Biochemist: The target is the DUF1542 domain-containing protein from Staphylococcus epidermidis: SGASTAKCEGREGVENKGNEEINDIEKRGDASNDEKEEGIKRVSGELGRVEGEINGEDRREGVKNMKEDGITCLSGINGQVVEKEWGRN

The starting nanobody, numbered sequentially along its chain, is: QVQLQESGGGLVQPGGSLRLSCAASGSTLSGNRVGWYRQVPGKERELVATITSNGGTDFADSARGRFTISRGNAKNTVYLQMNNLKPEDTAVYYCWSLELRGGGRRTWGQGTQVTVSS

Modelled complex:
Amino acid sequence: SGASTAKCEGREGVENKGNEEINDIEKRGDASNDEKEEGIKRVSGELGRVEGEINGEDRREGVKNMKEDGITCLSGINGQVVEKEWGRN
Amino acid sequence: QVQLQESGGGLVQPGGSLRLSCAASGSTLSGNRVGWYRQVPGKERELVATITSNGGTDFADSARGRFTISRGNAKNTVYLQMNNLKPEDTAVYYCWSLELRGGGRRTWGQGTQVTVSS
């Protein structure tokens, strides 16, 4: 069905993006291991949040919107890896 | 809770090869990011290789082209094939597993020693 297919595609899309962000974070030469682990924690948390919303959404357009919002949020996490507030929450 | 046990370490001459294994128990590695870090005494652990939840692989620059990583999810095991070893690869190698949605916590194995002696 369209809604079931959309949920699978949405979850896969945000999972792929999450994996990409974690790969990038792990290779940051300007970040300590502690800063990397905190960034990875934030990616994992955001991924779980977005996938939970996708699983609960019954409409195809809603799933698409949640995927796009999640990808945007995930993309920002890597840029914040060395910010003191992020590493010191 | 997953528990990880590394094996396959040892002493090898430069240019040699080793295959490290990481066997999991208590839970499946399926769906996890899994990989290897290594540590020289007195230094932070450093990334060696990753295999992602969907089968993608990534490597530190020092390992790219010489190491490969694979998983046997039916065996709940991940392998690191290390070729063309150099003295600089001498370290304790740690397997790790990361649940992508599990709060970002890594589980670490106890480590296996790899020594490359000229």

Structural biologist: The structures and outcomes here are predictions from a structural model, plausible but not checked by measurement.

Biochemist: What does R33Q/L100Y do to the nanobody?

Structural biologist: The pair is predicted to be harmful. In CDR1, R33 hydrogen-bonds to target N19 and N23 and rests against I22, while L100 in CDR3 lies against target E15 and L47. The candidate has no reliable placement on the target, and neither mutation can be singled out. The starting design remains the running best.

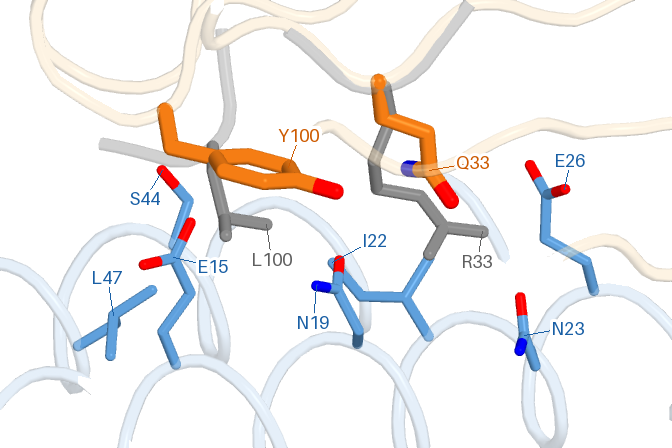
R33Q/L100Y laid onto the earlier pose near target N19, I22 and L47, with old side chains gray, new ones orange and target residues blue. Only one of the repeated predictions is pictured each time, with dashes for its possible hydrogen bonds; the description keeps to bonds found in a majority of the models.

Biochemist: How does R105G in CDR3 fare?

Structural biologist: It is superior by the score and becomes the running best. The arginine has no stable partner, and glycine only grazes target E37 and K41. The loop's backbone hydrogen bonds to target S44 shift, with binder E99 and G102 joining and G104 dropping out. Glycine's flexibility may let the loop settle against the target helix.

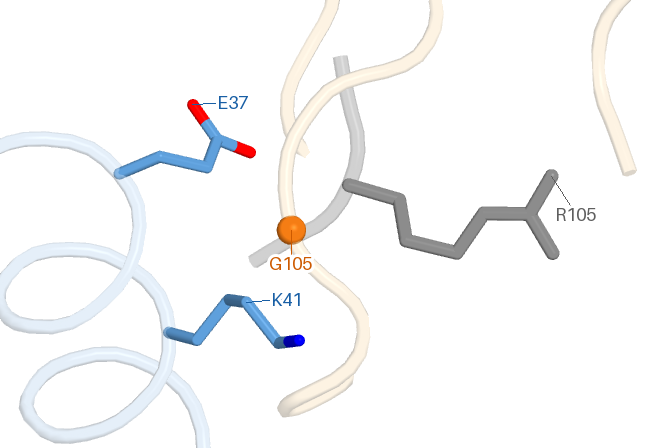
R105G with target E37 and K41.

Biochemist: And R101T, in the same loop?

Structural biologist: It is predicted to be harmless, with no real gain, so it isn't kept. Threonine gives up arginine's salt bridges to target E15 and E51 but still touches L47 and E51. Binder R33 also loses its hydrogen bond to the backbone of target N19, and binder S53 its bond to E15. Those salt bridges appear dispensable.

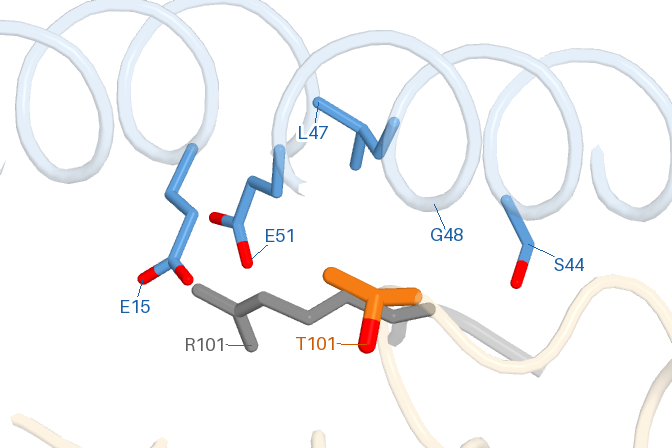
R101T with target E15, L47 and E51.

Biochemist: What about D58S in CDR2?

Structural biologist: The score is about level, and the running best stands. Aspartate forms a salt bridge with target K27, whereas serine hardly reaches N23 or K27. Binder R33, T50 and W96 gain contacts with target E26, which may offset the loss.

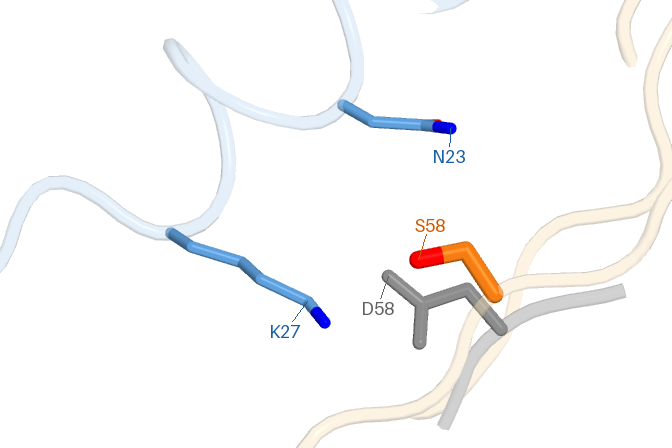
D58S with target N23 and K27.

Biochemist: What happens with G102Q in CDR3?

Structural biologist: It is predicted to leave binding much as it is, and we keep glycine. Either residue hydrogen-bonds to target S44 through its backbone, so the new side chain adds no evident contact. Binder R101 gains backbone bonds to S44 while E99 and L100 lose theirs.

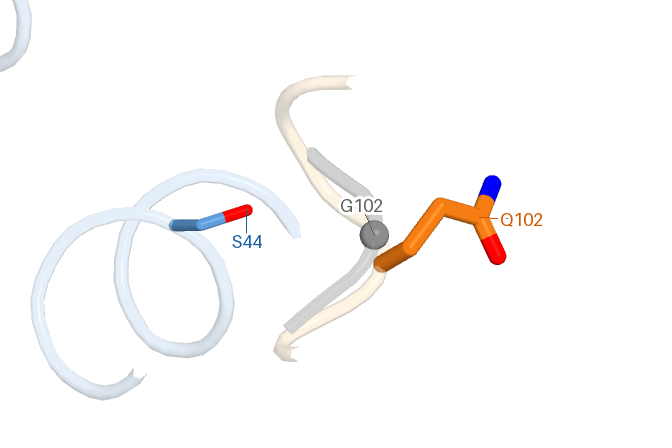
G102Q with target S44.

Biochemist: And R106N, further along CDR3?

Structural biologist: That is predicted to impair binding severely, and it is dropped. R106 forms salt bridges with target E26 and E37, and its backbone also bonds to E37. With asparagine, the model finds no convincing arrangement of the complex. A short, neutral side chain presumably cannot bridge these glutamates.

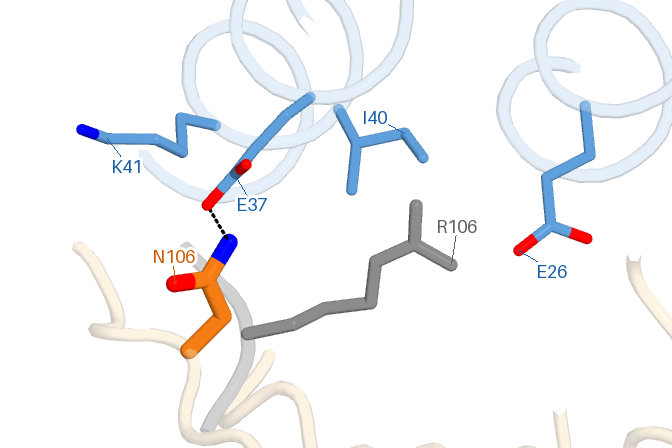
R106N with target E26 and E37.

Biochemist: How does R33I compare?

Structural biologist: It is inferior by the score, so arginine stays. Isoleucine leans on target N19, but its hydrocarbon side chain cannot reproduce the hydrogen bonds to N19 and N23. Binder R45 gains salt bridges to target E26 and E37, while binder D58 loses its link to K27. The lost polar contacts may explain the decline.

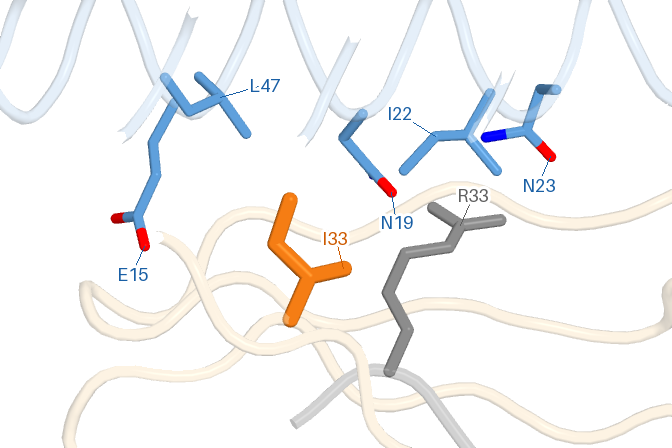
R33I with target N19, I22 and N23.

Biochemist: And R33Y?

Structural biologist: The model predicts a very harmful effect, and we set it aside. Arginine's contacts with target N19, I22 and N23 give way to an uncertain placement of the nanobody. Tyrosine can hydrogen-bond, but its rigid ring may fit poorly where a flexible chain lay.

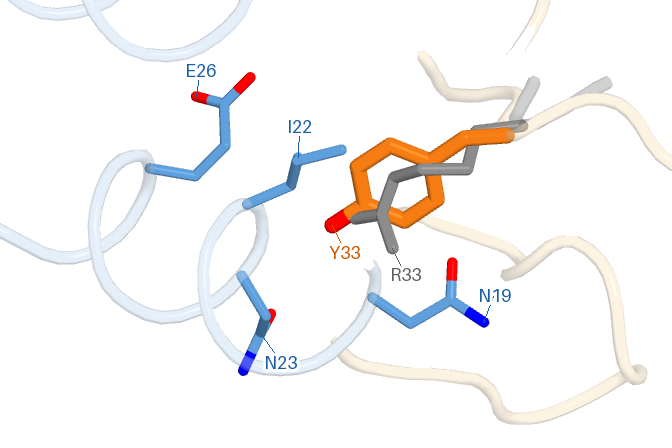
R33Y with target N19, I22 and N23.

Biochemist: What does R33N/S53Q give?

Structural biologist: This candidate is predicted to improve binding and becomes the running best. Asparagine keeps a hydrogen bond to target N19 while giving up I22 and N23. In CDR2, serine bonds to target E15, and the longer glutamine reaches both E15 and N19. Amides can donate and accept hydrogen bonds, which plausibly suits this polar patch, but the credit belongs to the pair.

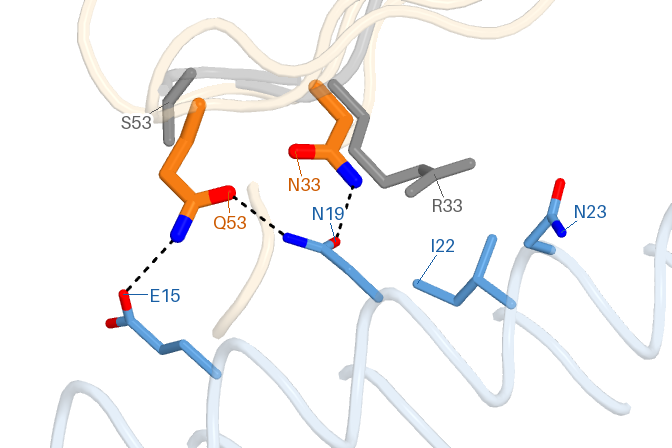
R33N/S53Q with target E15, N19 and N23.

Biochemist: From there, what about N33H in the binder?

Structural biologist: It is predicted to be harmful, so asparagine stays. Histidine preserves the hydrogen bond to target N19 and adds packing against N19 and I22. The contacts don't explain the decline, though as with tyrosine, a ring may be awkward here.

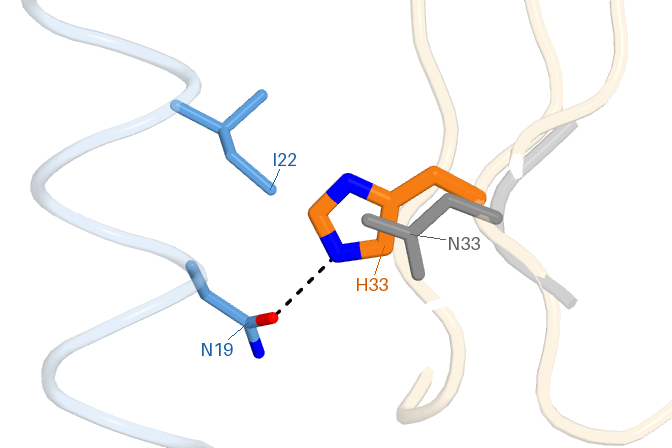
N33H with target N19 and I22.

Biochemist: How does L98Y/G103F in CDR3 do?

Structural biologist: It is far inferior by the score and is discarded. Binder L98 makes a hydrophobic contact with target I40, and G103 bonds through its backbone to S44. With both aromatic residues present, no dependable complex emerges. Either ring could be crowding the loop.

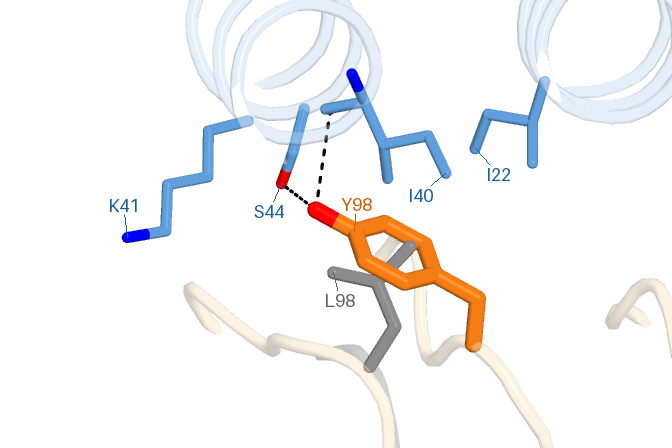
L98Y with target I22, I40 and S44.

Biochemist: And L100Y on its own?

Structural biologist: It is predicted to impair binding greatly, so leucine stays. Tyrosine still lies against target E15 and L47 and adds a hydrogen bond to the backbone of E15, but leucine's backbone bond to S44 is gone. The larger side chain may pull the loop out of position.

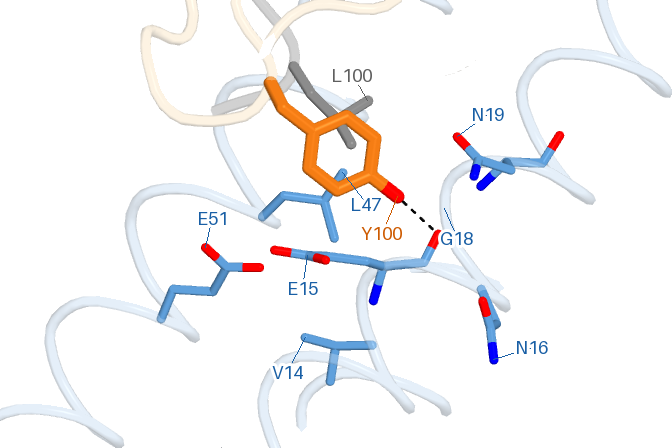
L100Y with target E15 and L47.

Biochemist: What comes of R101N/R106L?

Structural biologist: The pair is predicted to be very harmful and isn't kept. It removes the salt bridges from binder R101 to target E51 and from R106 to E26 and E37, leaving no trustworthy pose. The earlier single mutations point to R106L as the likelier cause, though this candidate doesn't isolate it.

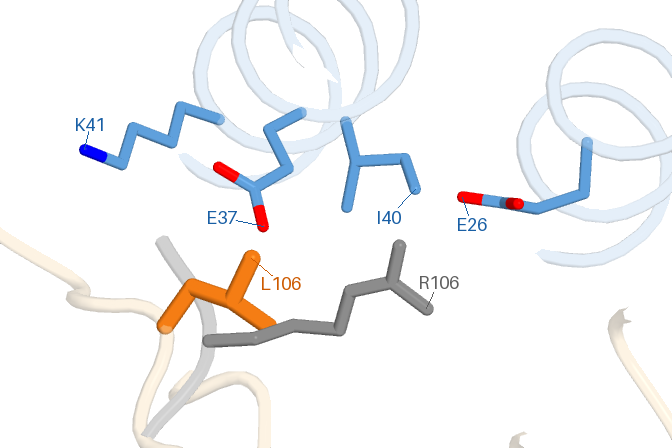
R106L with target E26 and E37.

Biochemist: And R101L/G103N?

Structural biologist: Together they are predicted to be harmless but no better, leaving the running best unchanged. Leucine trades the salt bridge with target E51 for packing along L47, G48 and E51. Asparagine only brushes K41, S44 and G45. Binder positions 99, 100 and 103 lose their backbone bonds to S44, while G102 gains one to target G45, so gains and losses may cancel.

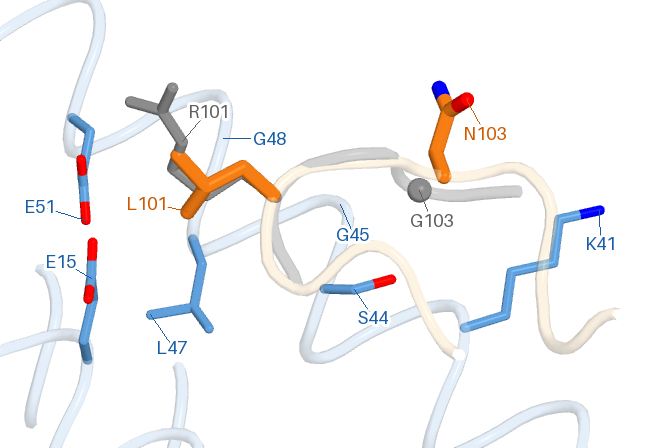
R101L/G103N with target S44, L47 and E51.

Biochemist: What about N33T/R106P?

Structural biologist: By the score it is much inferior, and we drop it. Binder N33 bonds to target N19, and R106 pairs with E26 and E37, but the candidate cannot be placed with confidence. Losing the arginine could be enough, so this says little about threonine.

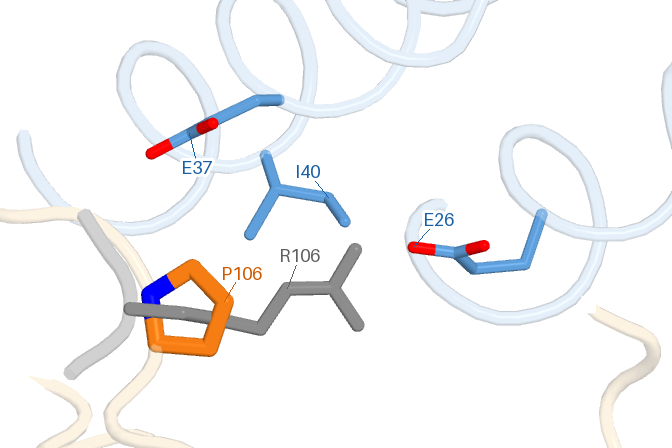
R106P with target E26, E37 and I40.

Biochemist: How does L98F fare?

Structural biologist: It is predicted to impair binding sharply, and leucine is retained. Phenylalanine keeps the contact with target I40 and also reaches I22. That looks like a gain, so the contacts leave the result unexplained. The site may suit a smaller, branched side chain.

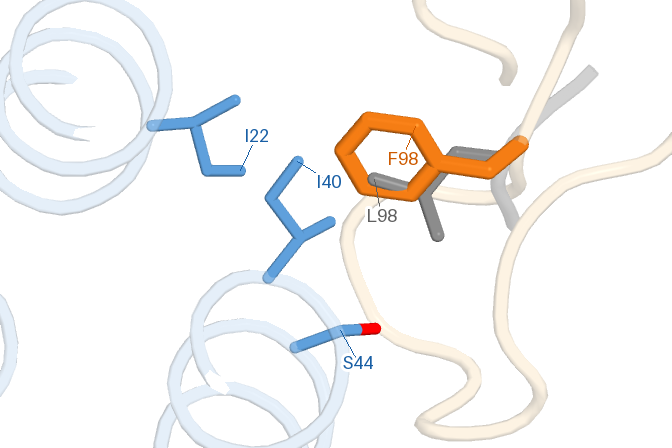
L98F with target I22 and I40.

Biochemist: And R101T on the present running best?

Structural biologist: Here it is predicted to be helpful, and it is carried forward. Threonine leaves target E51, arginine's salt-bridge partner, and settles against the hydrophobic L47, with no contacts lost elsewhere. Earlier, the same mutation made no difference and cost hydrogen bonds at binder positions 33 and 53. Those now carry asparagine and glutamine, which may accommodate it better.

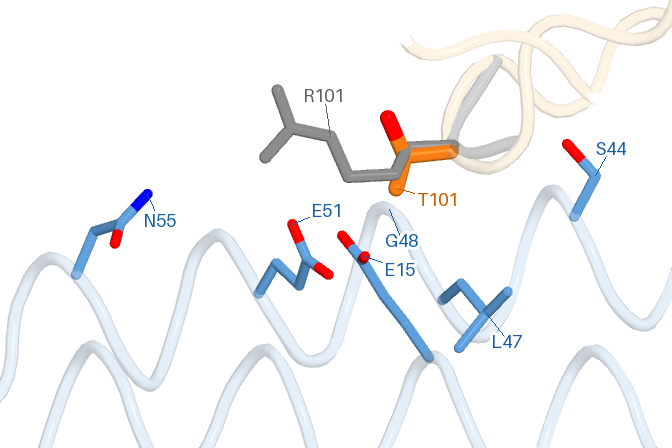
R101T with target L47 and E51.

Biochemist: What does D58N do?

Structural biologist: Its predicted effect is neutral, so aspartate stays. The uncharged amide loses the salt bridge to target K27 and only skims N23, while binder L100 gains a contact with target N19. As with serine, the charge here seems optional.

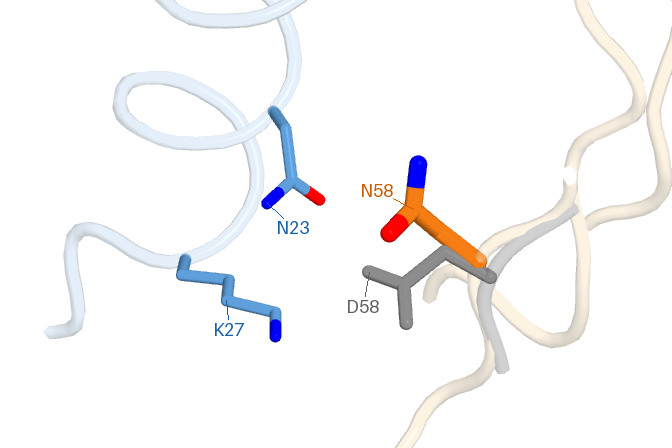
D58N with target N23 and K27.

Biochemist: And R106P by itself?

Structural biologist: It is predicted to be severely harmful and is not adopted. Proline still touches target E37, but the salt bridges to E26 and E37 disappear, as does the backbone hydrogen bond. Proline has neither a charge nor a backbone NH to offer, which probably accounts for the loss.

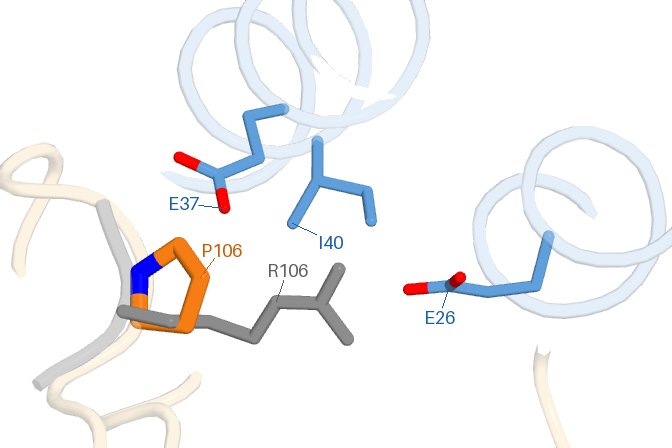
R106P with target E26 and E37.

Biochemist: Which design comes out best overall?

Structural biologist: The one carrying R33N/S53Q/R101T/R105G. It is far superior to the start by the score, although its predicted interface is only moderately certain. Its sequence is: QVQLQESGGGLVQPGGSLRLSCAASGSTLSGNNVGWYRQVPGKERELVATITQNGGTDFADSARGRFTISRGNAKNTVYLQMNNLKPEDTAVYYCWSLELTGGGGRTWGQGTQVTVSS

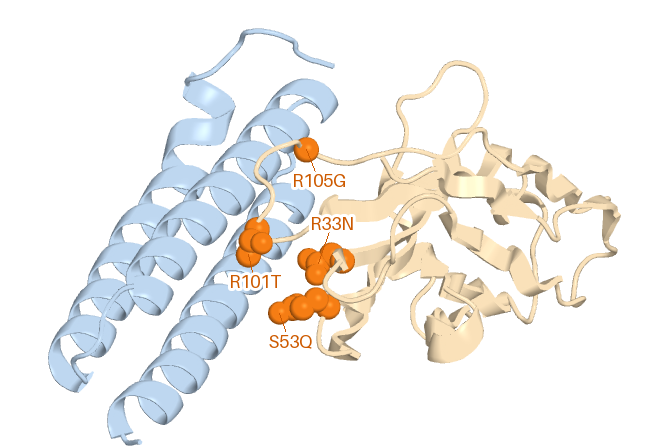
The whole final complex, with the target pale blue, the binder pale orange and side chains that differ from the start as orange spheres.

Biochemist: So what does this target want from a binder?

Structural biologist: The predictions favor arginine at binder position 106, bridging target E26 and E37; every candidate that replaces it fares far worse. They also favor leucines at 98 and 100, against target I40 and L47, in a CDR3 whose backbone hydrogen-bonds to S44. Glycine at 105 helps, as does threonine at 101 once N33 and Q53 are in the binder. Those amides, favored as a pair, meet the polar patch at target E15 and N19.

Binder Y37 and L47 against target E26, and E44 and R45 against target N33, add framework contacts, though no candidate tests them. The salt bridges from binder positions 58 and 101 look expendable. The predictions argue against aromatic rings at 33, 98 and 100 and against isoleucine at 33, even where a substitution adds contacts.